The target was a DUF968 domain-containing protein from Castellaniella, and the starting binder was a 67-residue minibinder.

Target: MMFPKSKPWRSPRHRRLVASLPCAACSIVGYSQAAHPNAGKGLGTKTSDILTFPLCCDRPGVRGCHSLHDQGGKVSREERTALELKYIEKTRASMIWHEWWPAEAEAEYQAAIQPLVRVVHGEAA

Starting binder: QKLSKKEKKKIKKEAKKIGEKVFADKIKKSEKKYGKAASKAFDIYLDMLSDAELIKLLKQLKALQNQ

Predicted complex (target, then binder):
Amino acid sequence: MMFPKSKPWRSPRHRRLVASLPCAACSIVGYSQAAHPNAGKGLGTKTSDILTFPLCCDRPGVRGCHSLHDQGGKVSREERTALELKYIEKTRASMIWHEWWPAEAEAEYQAAIQPLVRVVHGEAA
Amino acid sequence: QKLSKKEKKKIKKEAKKIGEKVFADKIKKSEKKYGKAASKAFDIYLDMLSDAELIKLLKQLKALQNQ
């Protein structure tokens, strides 16, 4: 018997904790959103919440790092994915330091990160 | 108050030096649990702090070092 593919890991608590961290791009406090990477998205599905990283929101007169990251045209797909991996790794390390990273999170991370790693290191997906 | 890039680098270096001593057991436990991939967790945590948070942390570390 084949099992159906698992749904993406979802954790509102994890997203809230990520959003409590300073912006991974500019370090501003109090404005972060839990951003999902653009790389690794499947057709019609969101990526795992374990891959979220904090990017600040738009404010009056200020374009946030989240909107800027999602805007196309300035960097290649490979460059954007490498930056997302950097943000994801910073977020994992910070969560570990805060003791917000249980064993379940590590298992999910190890599975979820592989498609992004393949994008950065070329075709093996 | 904003720190210059040079001031921030100095404060991070000092916070790292003191923090590695103060948090030695926590760092060792994290490396044991997560391996070398997590060995830089404290450095990365410092890199994510705002200027105000970093200044506050250094004050706390200096107080703990003197206990």

Every structure and binding outcome that follows was computed, not measured, and would need experiments to confirm it.

## Variant 1: Lys26Leu, Ala37Trp, Leu49Ser

The first template was the starting binder itself. Its Lys26, on helix 1, lay against the target's Trp97 and hydrogen-bonded to that residue's backbone, and it also formed a salt bridge with the target's Glu99. Ala37, on helix 2, only grazed Arg92, and Leu49, in the loop, only grazed Ser27.

In this variant, recognition of the target was predicted to be far poorer than in the template, which stayed as it was. The model gave no reliable placement for the new side chains. One likely factor is that leucine cannot carry lysine's charge to Glu99, but the three substitutions were not separated.

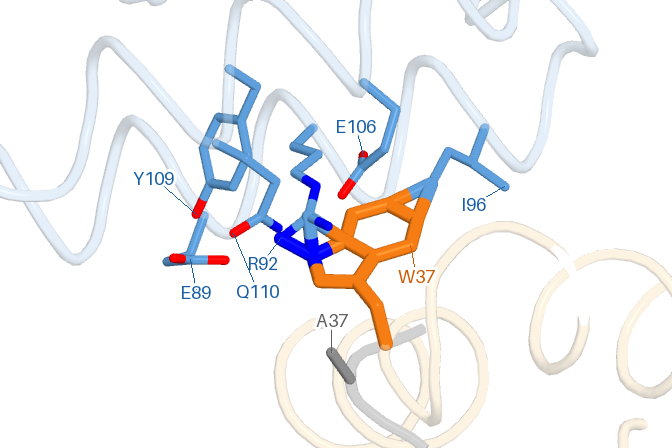
Close-up of Ala37Trp, with the old side chain in gray, the new one in orange and target residues, including Arg92 and Ile96, in blue. Dashes in these pictures mark polar contacts in a single prediction; only those that persist from model to model count as bonds in the text.

## Variant 2: Phe23Gln, Ser50Tyr

Phe23, on helix 1, packed against the target's Trp97. Ser50, in the loop after helix 2, sat against the target's Val29. The substitutions put a polar amide at the first position and a large aromatic ring at the second.

There was reason to expect that this pair would make binding to the target much weaker, so the template was kept. No trustworthy interface came out of the prediction. Glutamine probably suits an aromatic neighbor like Trp97 less well than phenylalanine does, though tyrosine's bulk may have contributed too.

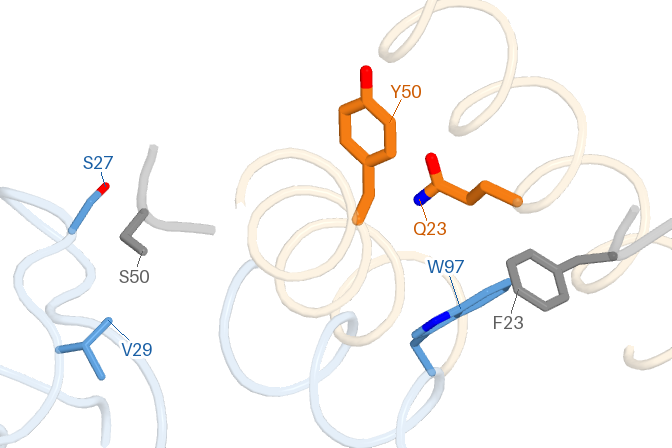
Close-up of Ser50Tyr and Phe23Gln, laid onto the earlier design's pose, with the target's Ser27, Val29 and Trp97.

## Variant 3: Lys26Val, Ala41Leu, Ser50Thr

Here Lys26, with its contacts to Trp97 and Glu99, became valine. Ala41, on helix 2, had packed on the target's Ala93 and became leucine. Ser50, against Val29, became threonine.

For the binder in complex with the target, this was predicted to be a strongly affinity-reducing change, and the template did not move. The new contacts could not be read with any confidence. Valine has no charge to offer Glu99, which is a plausible part of the loss, but the larger leucine at 41 came along with it.

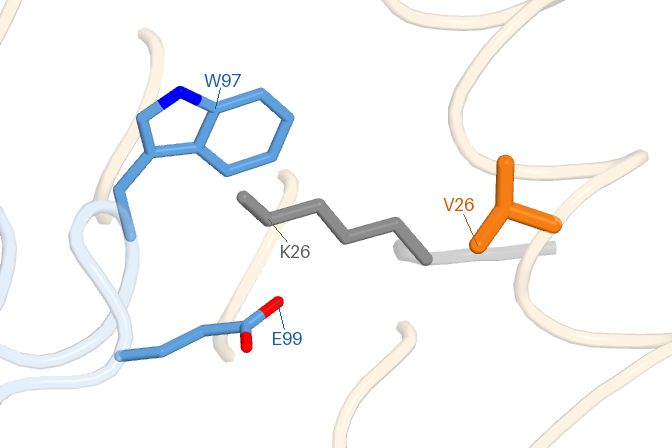
Close-up of Lys26Val, laid onto the earlier design's pose, with the target's Trp97 and Glu99.

## Variant 4: Phe23Val, Ile27Trp

Both positions were on helix 1, and both side chains packed on the target's Trp97. Phe23 shrank to valine, while Ile27 grew to tryptophan.

So here's the deal with this variant: it was predicted to bind the target much worse, and the template carried on unchanged. The model did not settle on a dependable pose. The sizes of two neighbors of Trp97 had changed in opposite directions, and that probably upset the fit, though which change mattered more is unknown.

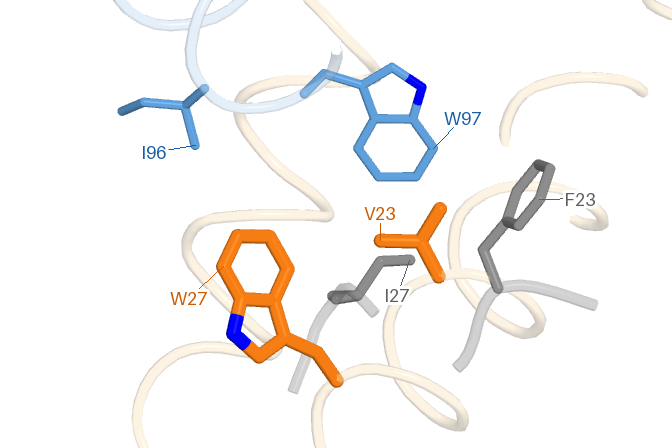
Close-up of Ile27Trp and Phe23Val, laid onto the earlier design's pose, with the target's Ile96 and Trp97.

## Variant 5: Phe23Met, Phe42Leu, Tyr45Glu

All three original side chains were aromatic and touched the target's Trp97: Phe23 from helix 1, Phe42 and Tyr45 from helix 2. Tyr45 also reached the target's His98. The replacements were methionine, leucine and glutamate.

In this variant, recognition of the target was predicted to be far poorer than in the template, which was retained. Its interface could not be modelled reliably. Three aromatic rings had gone from around Trp97 and a negative charge had arrived, so a weaker hold there is a fair inference, with no way to divide the blame.

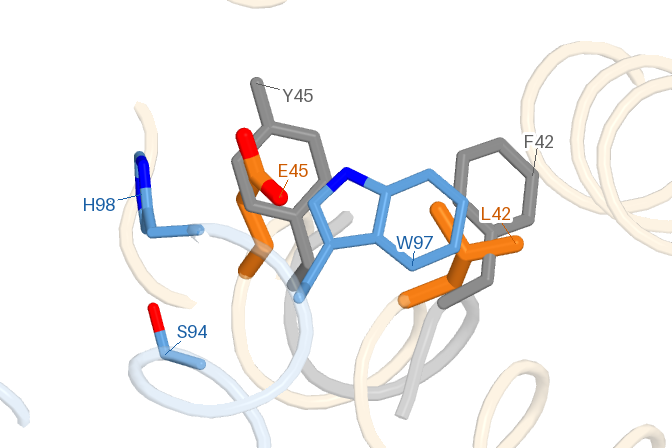
Close-up of Tyr45Glu and Phe42Leu, laid onto the earlier design's pose, with the target's Ser94, Trp97 and His98.

## Variant 6: Lys26Leu, Ile44Asp, Tyr45Met

Lys26 again gave way to leucine. On helix 2, Ile44 had packed on the target's Lys90 and Ala93 and became aspartate, while Tyr45, against Trp97 and His98, became methionine.

There was reason to expect that these substitutions would make binding much weaker, and the template stood. No contacts could be assigned with confidence. Aspartate might have attracted Lys90, but it is small and charged where isoleucine had been greasy. That exchange, or the loss of Lys26's charge, may explain the result.

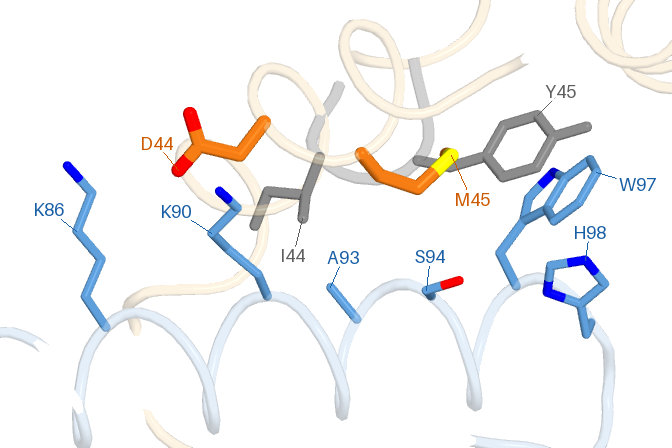
Close-up of Tyr45Met and Ile44Asp, with target residues including Lys90, Ala93, Trp97 and His98.

## Variant 7: Lys26Glu, Ala41Gln

Lys26 had paired its positive charge with the target's Glu99, and here it became a glutamate. Ala41, packed on the target's Ala93, became the longer, polar glutamine.

For the binder in complex with the target, the variant was predicted to be a strongly affinity-reducing change, so the template remained in place. The pose was again too uncertain to interpret. Glutamate at 26 would bring one negative charge toward another, which is the likeliest trouble, though glutamine at 41 cannot be cleared.

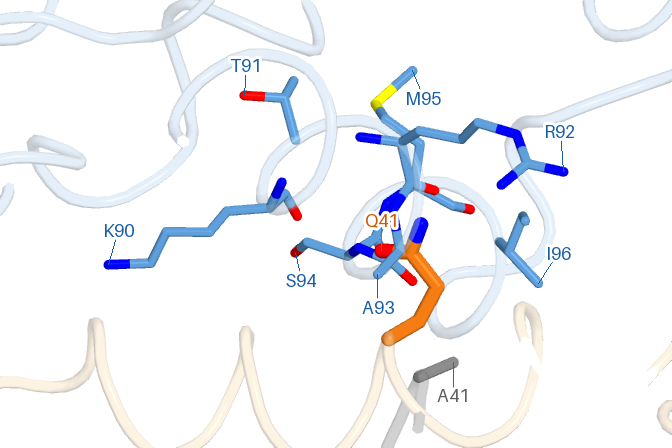
Close-up of Ala41Gln, laid onto the earlier design's pose, with target residues including Lys90, Ala93 and Ile96.

## Variant 8: Lys26Val, Ala37Asp

Valine returned at position 26, replacing the lysine that touched Trp97 and Glu99. This time its partner was aspartate at 37, where alanine had only brushed the target's Arg92.

So here's the deal with this variant: it was predicted to bind the target much worse, and the template was not replaced. The computed complex was not dependable. An acid near Arg92 might have looked attractive on charge alone, but any such benefit did not rescue the pair. The loss of Lys26's charge remains a reasonable suspect.

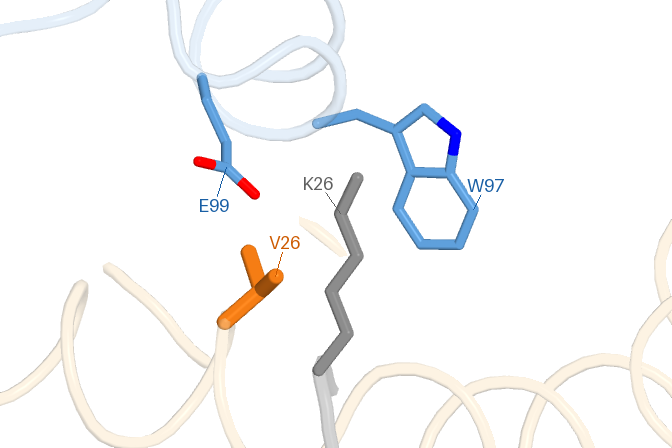
Close-up of Lys26Val, with the target's Trp97 and Glu99.

## Variant 9: Ser30Leu, Gln65Asn

Ser30, on helix 1, had only grazed the target's Ile96. Gln65, on helix 3, had no steady contact with the target. They became leucine and asparagine.

In this variant, recognition of the target was predicted to be far better than in the template, so both substitutions were carried forward. Leu30 now packed on Ile96 and Trp97. Lys29 gained a salt bridge with Glu99, while Lys26 gave up its own, and Tyr34 lost its contact with the target's Glu106. Leucine's greasy side chain probably suited Ile96 and Trp97 better than serine did. Asn65 still touched nothing steadily, but its share was not tested separately.

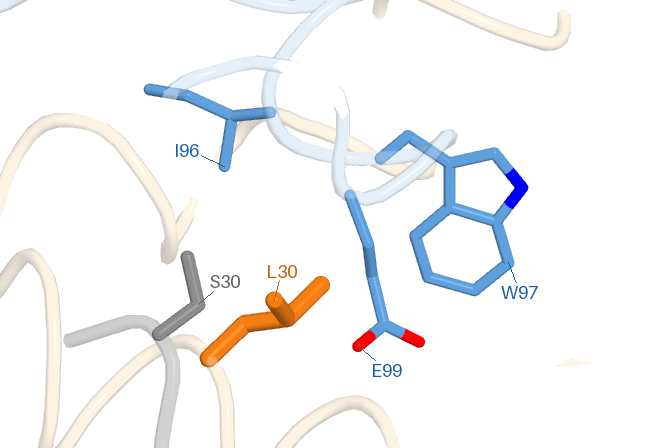
Close-up of Ser30Leu, with the target's Ile96, Trp97 and Glu99.

## Variant 10: Lys26Arg, Leu30Asn

In the new template, Lys26 packed on Trp97 and hydrogen-bonded to its backbone, and Leu30 packed on Ile96 and Trp97. The substitutions were arginine at 26 and asparagine at 30.

There was reason to expect that this pair would make binding to the target much weaker, and the template held. Arg26 kept both links to Trp97 and took up a salt bridge with Glu99, while Lys29 lost its own. Asn30 still touched Ile96 but not Trp97. Polar asparagine is probably a poorer match for that greasy patch, although arginine's part was not isolated.

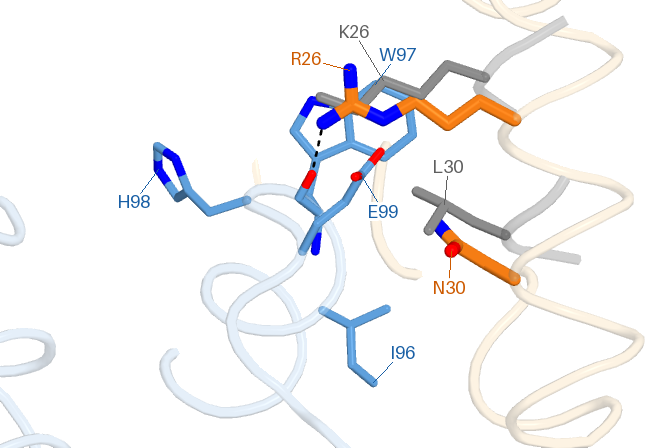
Close-up of Lys26Arg and Leu30Asn, with the target's Ile96, Trp97, His98 and Glu99.

## Variant 11: Ile27Val, Leu49Phe

Ile27 packed on the target's Trp97, and Leu49 skimmed Ser27. Valine trimmed the first side chain, and phenylalanine enlarged the second.

For the binder in complex with the target, this was predicted to be a roughly affinity-neutral change, and the template was kept. Val27 only skimmed Trp97, as its smaller size would suggest, and Phe49 touched Ser27 no more than leucine had. Elsewhere, Leu30 reached Glu99, Tyr45 reached Ser94 and Met48 reached Pro22. Those gains may have offset the looser contact at 27.

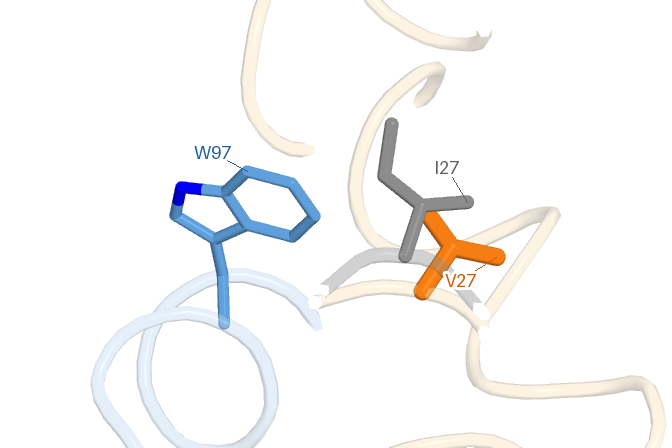
Close-up of Ile27Val, with the target's Trp97.

## Variant 12: Lys26Tyr, Tyr34Gly, Leu49Phe

Lys26 still held Trp97 through packing and a backbone hydrogen bond. Tyr34, farther along helix 1, packed on the target's Ile96 and Trp101 and hydrogen-bonded to the backbone of Trp101. They became tyrosine and glycine, with phenylalanine again at 49.

So here's the deal with this variant: it was predicted to bind the target much worse, and the template stayed. No reliable pose emerged. Glycine has no side chain to replace Tyr34's contacts, a likely cost, but Lys26 had changed as well. Phe49 had already appeared in a variant predicted to be neutral, so it is a less likely culprit.

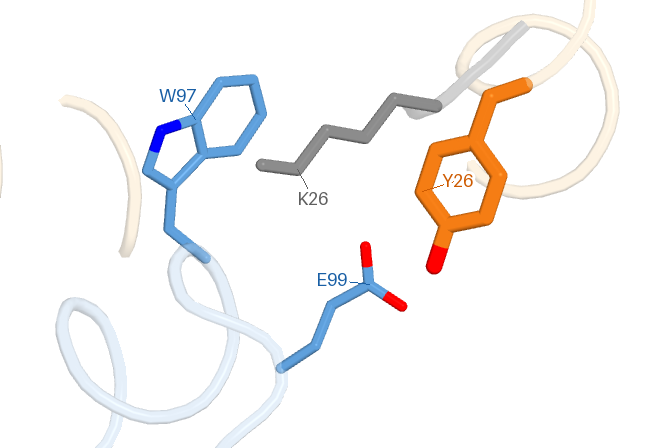
Close-up of Lys26Tyr, laid onto the earlier design's pose, with the target's Trp97 and Glu99.

## Variant 13: Lys10Ala, Leu49Met, Glu53Asp

Lys10, on helix 1, had no steady contact with the target. Leu49 grazed Ser27, and Glu53, on helix 3, packed on the target's Val29. They became alanine, methionine and aspartate.

In this variant, recognition of the target was predicted to be plainly improved over the template, and all three substitutions were carried forward. Yet Ala10 still touched nothing steadily, Met49 still only grazed Ser27, and the shorter Asp53 barely met Val29. The contacts do not explain the gain, and no single substitution can claim it.

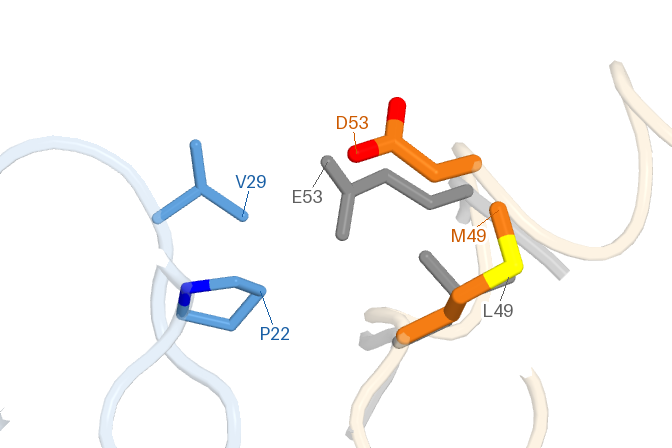
Close-up of Glu53Asp and Leu49Met, with the target's Pro22 and Val29.

## Variant 14: Lys26Asn, Lys29Ser, Leu30His

Three neighbors on helix 1 changed together. Lys26 held Trp97, Lys29 formed the salt bridge with Glu99, and Leu30 packed on Ile96, Trp97 and Glu99. The new residues were asparagine, serine and histidine.

There was reason to expect that this trio would make binding to the target much weaker, and the template was unchanged. The model offered no firm interface. Both lysine charges near Glu99 had gone, along with a greasy leucine, so the loss makes chemical sense only as a group.

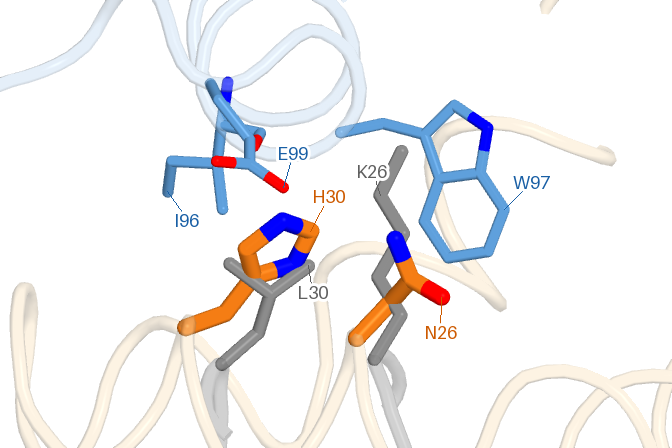
Close-up of Leu30His and Lys26Asn, with the target's Ile96, Trp97 and Glu99.

## Variant 15: Ile27Asp, Ala37Glu, Ala41Gln

Ile27 packed on Trp97, Ala37 grazed Arg92 and Ile96, and Ala41 packed on Ala93 and Ile96. In their place came aspartate, glutamate and glutamine.

For the binder in complex with the target, this was predicted to be a strongly affinity-reducing change, and the template carried over. Contacts could not be trusted here either. Charged or polar groups had replaced three greasy ones facing a largely greasy patch, which probably hurt, with the individual shares unknown.

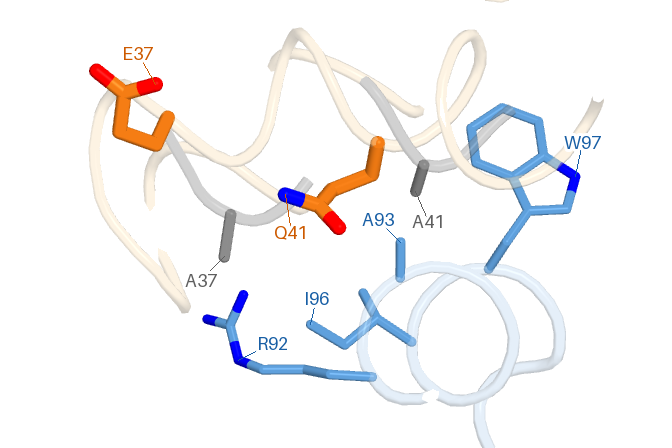
Close-up of Ala41Gln and Ala37Glu, with the target's Arg92, Ala93, Ile96 and Trp97.

## Variant 16: Ile27Leu, Phe42Lys

Ile27 and Phe42 approached Trp97 from different helices, and both packed on it. Leucine kept the first position greasy, while lysine gave the second a charge.

So here's the deal with this variant: it was predicted to bind the target much worse, so the template was retained. Leu27 only skimmed Trp97, while Lys42 still packed on it. Val27 had been similarly loose in a variant predicted to be neutral, so the loss of the aromatic ring at 42 is the stronger suspect, though not a proven one.

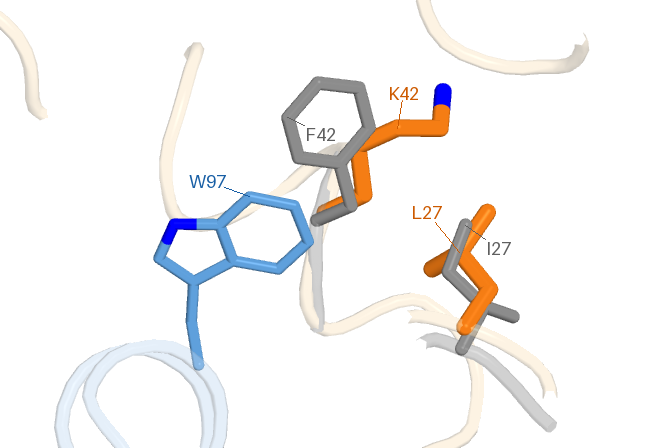
Close-up of Phe42Lys and Ile27Leu, with the target's Trp97.

## Variant 17: Tyr45Phe, Met49Leu, Gln60Lys

Tyr45 packed on Trp97 and His98, Met49 grazed Ser27, and Gln60, on helix 3, had no steady contact. They became phenylalanine, leucine and lysine.

In this variant, recognition of the target was predicted to be about equal to that of the template, which was kept. Phe45 held Trp97 but let go of His98, and the other two positions behaved as before. Keeping an aromatic ring against Trp97 was probably what counted at 45.

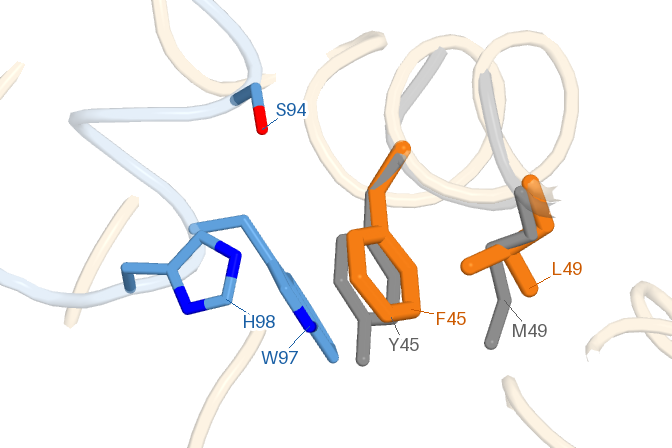
Close-up of Tyr45Phe and Met49Leu, with the target's Ser94, Trp97 and His98.

## Variant 18: Lys29Arg, Phe42Tyr, Ile44Lys

Lys29 formed the salt bridge with Glu99, Phe42 packed on Trp97, and Ile44 packed on Lys90 and Ala93. The replacements were arginine, tyrosine and lysine.

There was reason to expect that these substitutions would make binding neither clearly stronger nor clearly weaker, and the template stayed put. Arg29 kept the salt bridge and Tyr42 kept its place on Trp97, as their shared charge and aromaticity would suggest. Lys44 held Ala93 but lost Lys90, another positive charge, while Met48 gained Pro54.

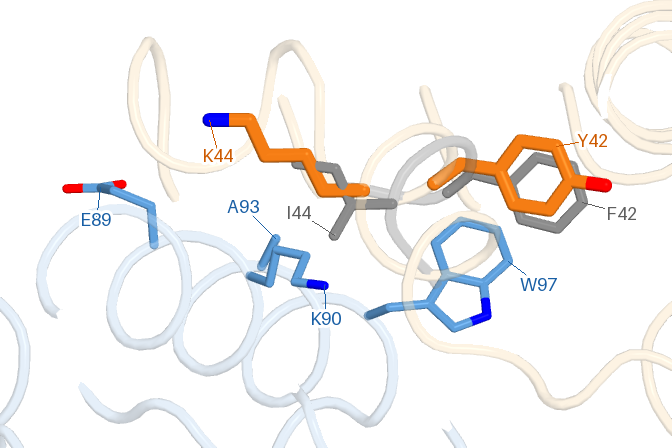
Close-up of Ile44Lys and Phe42Tyr, with the target's Glu89, Lys90, Ala93 and Trp97.

## Variant 19: Lys26Ala, Met48His

Lys26 held Trp97 by packing and a backbone hydrogen bond. Met48, at the end of helix 2, packed on Ala24 and Lys90, and its own backbone hydrogen-bonded to Ser27. They became alanine and histidine.

For the binder in complex with the target, this was predicted to be a strongly affinity-reducing change, and the template was not replaced. Ala26 had no steady contact left. His48 packed on Leu21, Pro22 and Lys90 and hydrogen-bonded to Ser94 and the backbone of Pro22, but Met48's bond to Ser27 was gone. The new bonds evidently did not make up for the losses, and the short alanine is a likely cause.

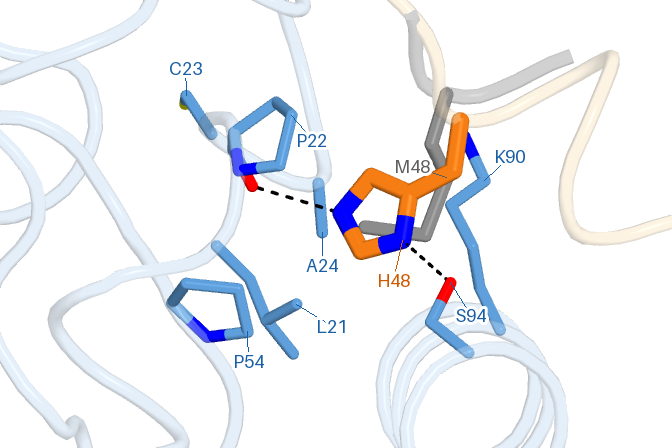
Close-up of Met48His, with target residues including Leu21, Pro22, Lys90 and Ser94.

## The final design

The best design overall was the template set by variant 13. It carried Lys10Ala, Ser30Leu, Leu49Met, Glu53Asp and Gln65Asn, and was predicted to bind far better than the starting binder.

Final binder: QKLSKKEKKAIKKEAKKIGEKVFADKIKKLEKKYGKAASKAFDIYLDMMSDADLIKLLKQLKALNNQ

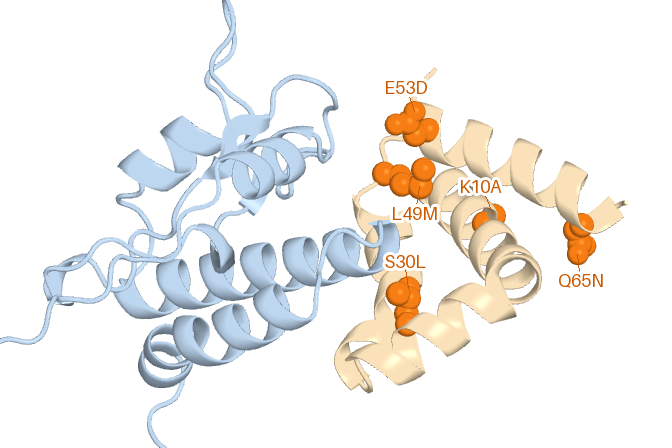
The whole final complex, with the target in pale blue, the binder in pale orange and the side chains that differ from the start as orange spheres.

## What this target wants from a binder

The interface centered on the target's Trp97, and the predictions favor surrounding it with greasy and aromatic side chains. On the binder, Phe42 and Tyr45 tolerated swaps to another aromatic residue, while the variants that lost either ring were all predicted to be much worse. Phe23 is best left alone, since every variant that changed it fell sharply. At 27, valine was tolerated, but variants with tryptophan, aspartate or leucine there fared badly alongside other changes.

Position 30 favors a greasy side chain such as leucine, facing Ile96 and Trp97. Position 26 favors lysine: every variant that replaced it was predicted to be far worse, although each changed something else too, and arginine kept the contacts. Position 29 favors a positive charge for Glu99, from lysine or arginine.

Tyr34, Ala41 and Met48 are best kept, with the caution that none was tested alone. Position 44 accepted lysine, but aspartate appeared only in a much weaker variant. Position 49 was forgiving of greasy residues. Above all, the predictions advise against acids near Glu99 and against polar replacements around Trp97.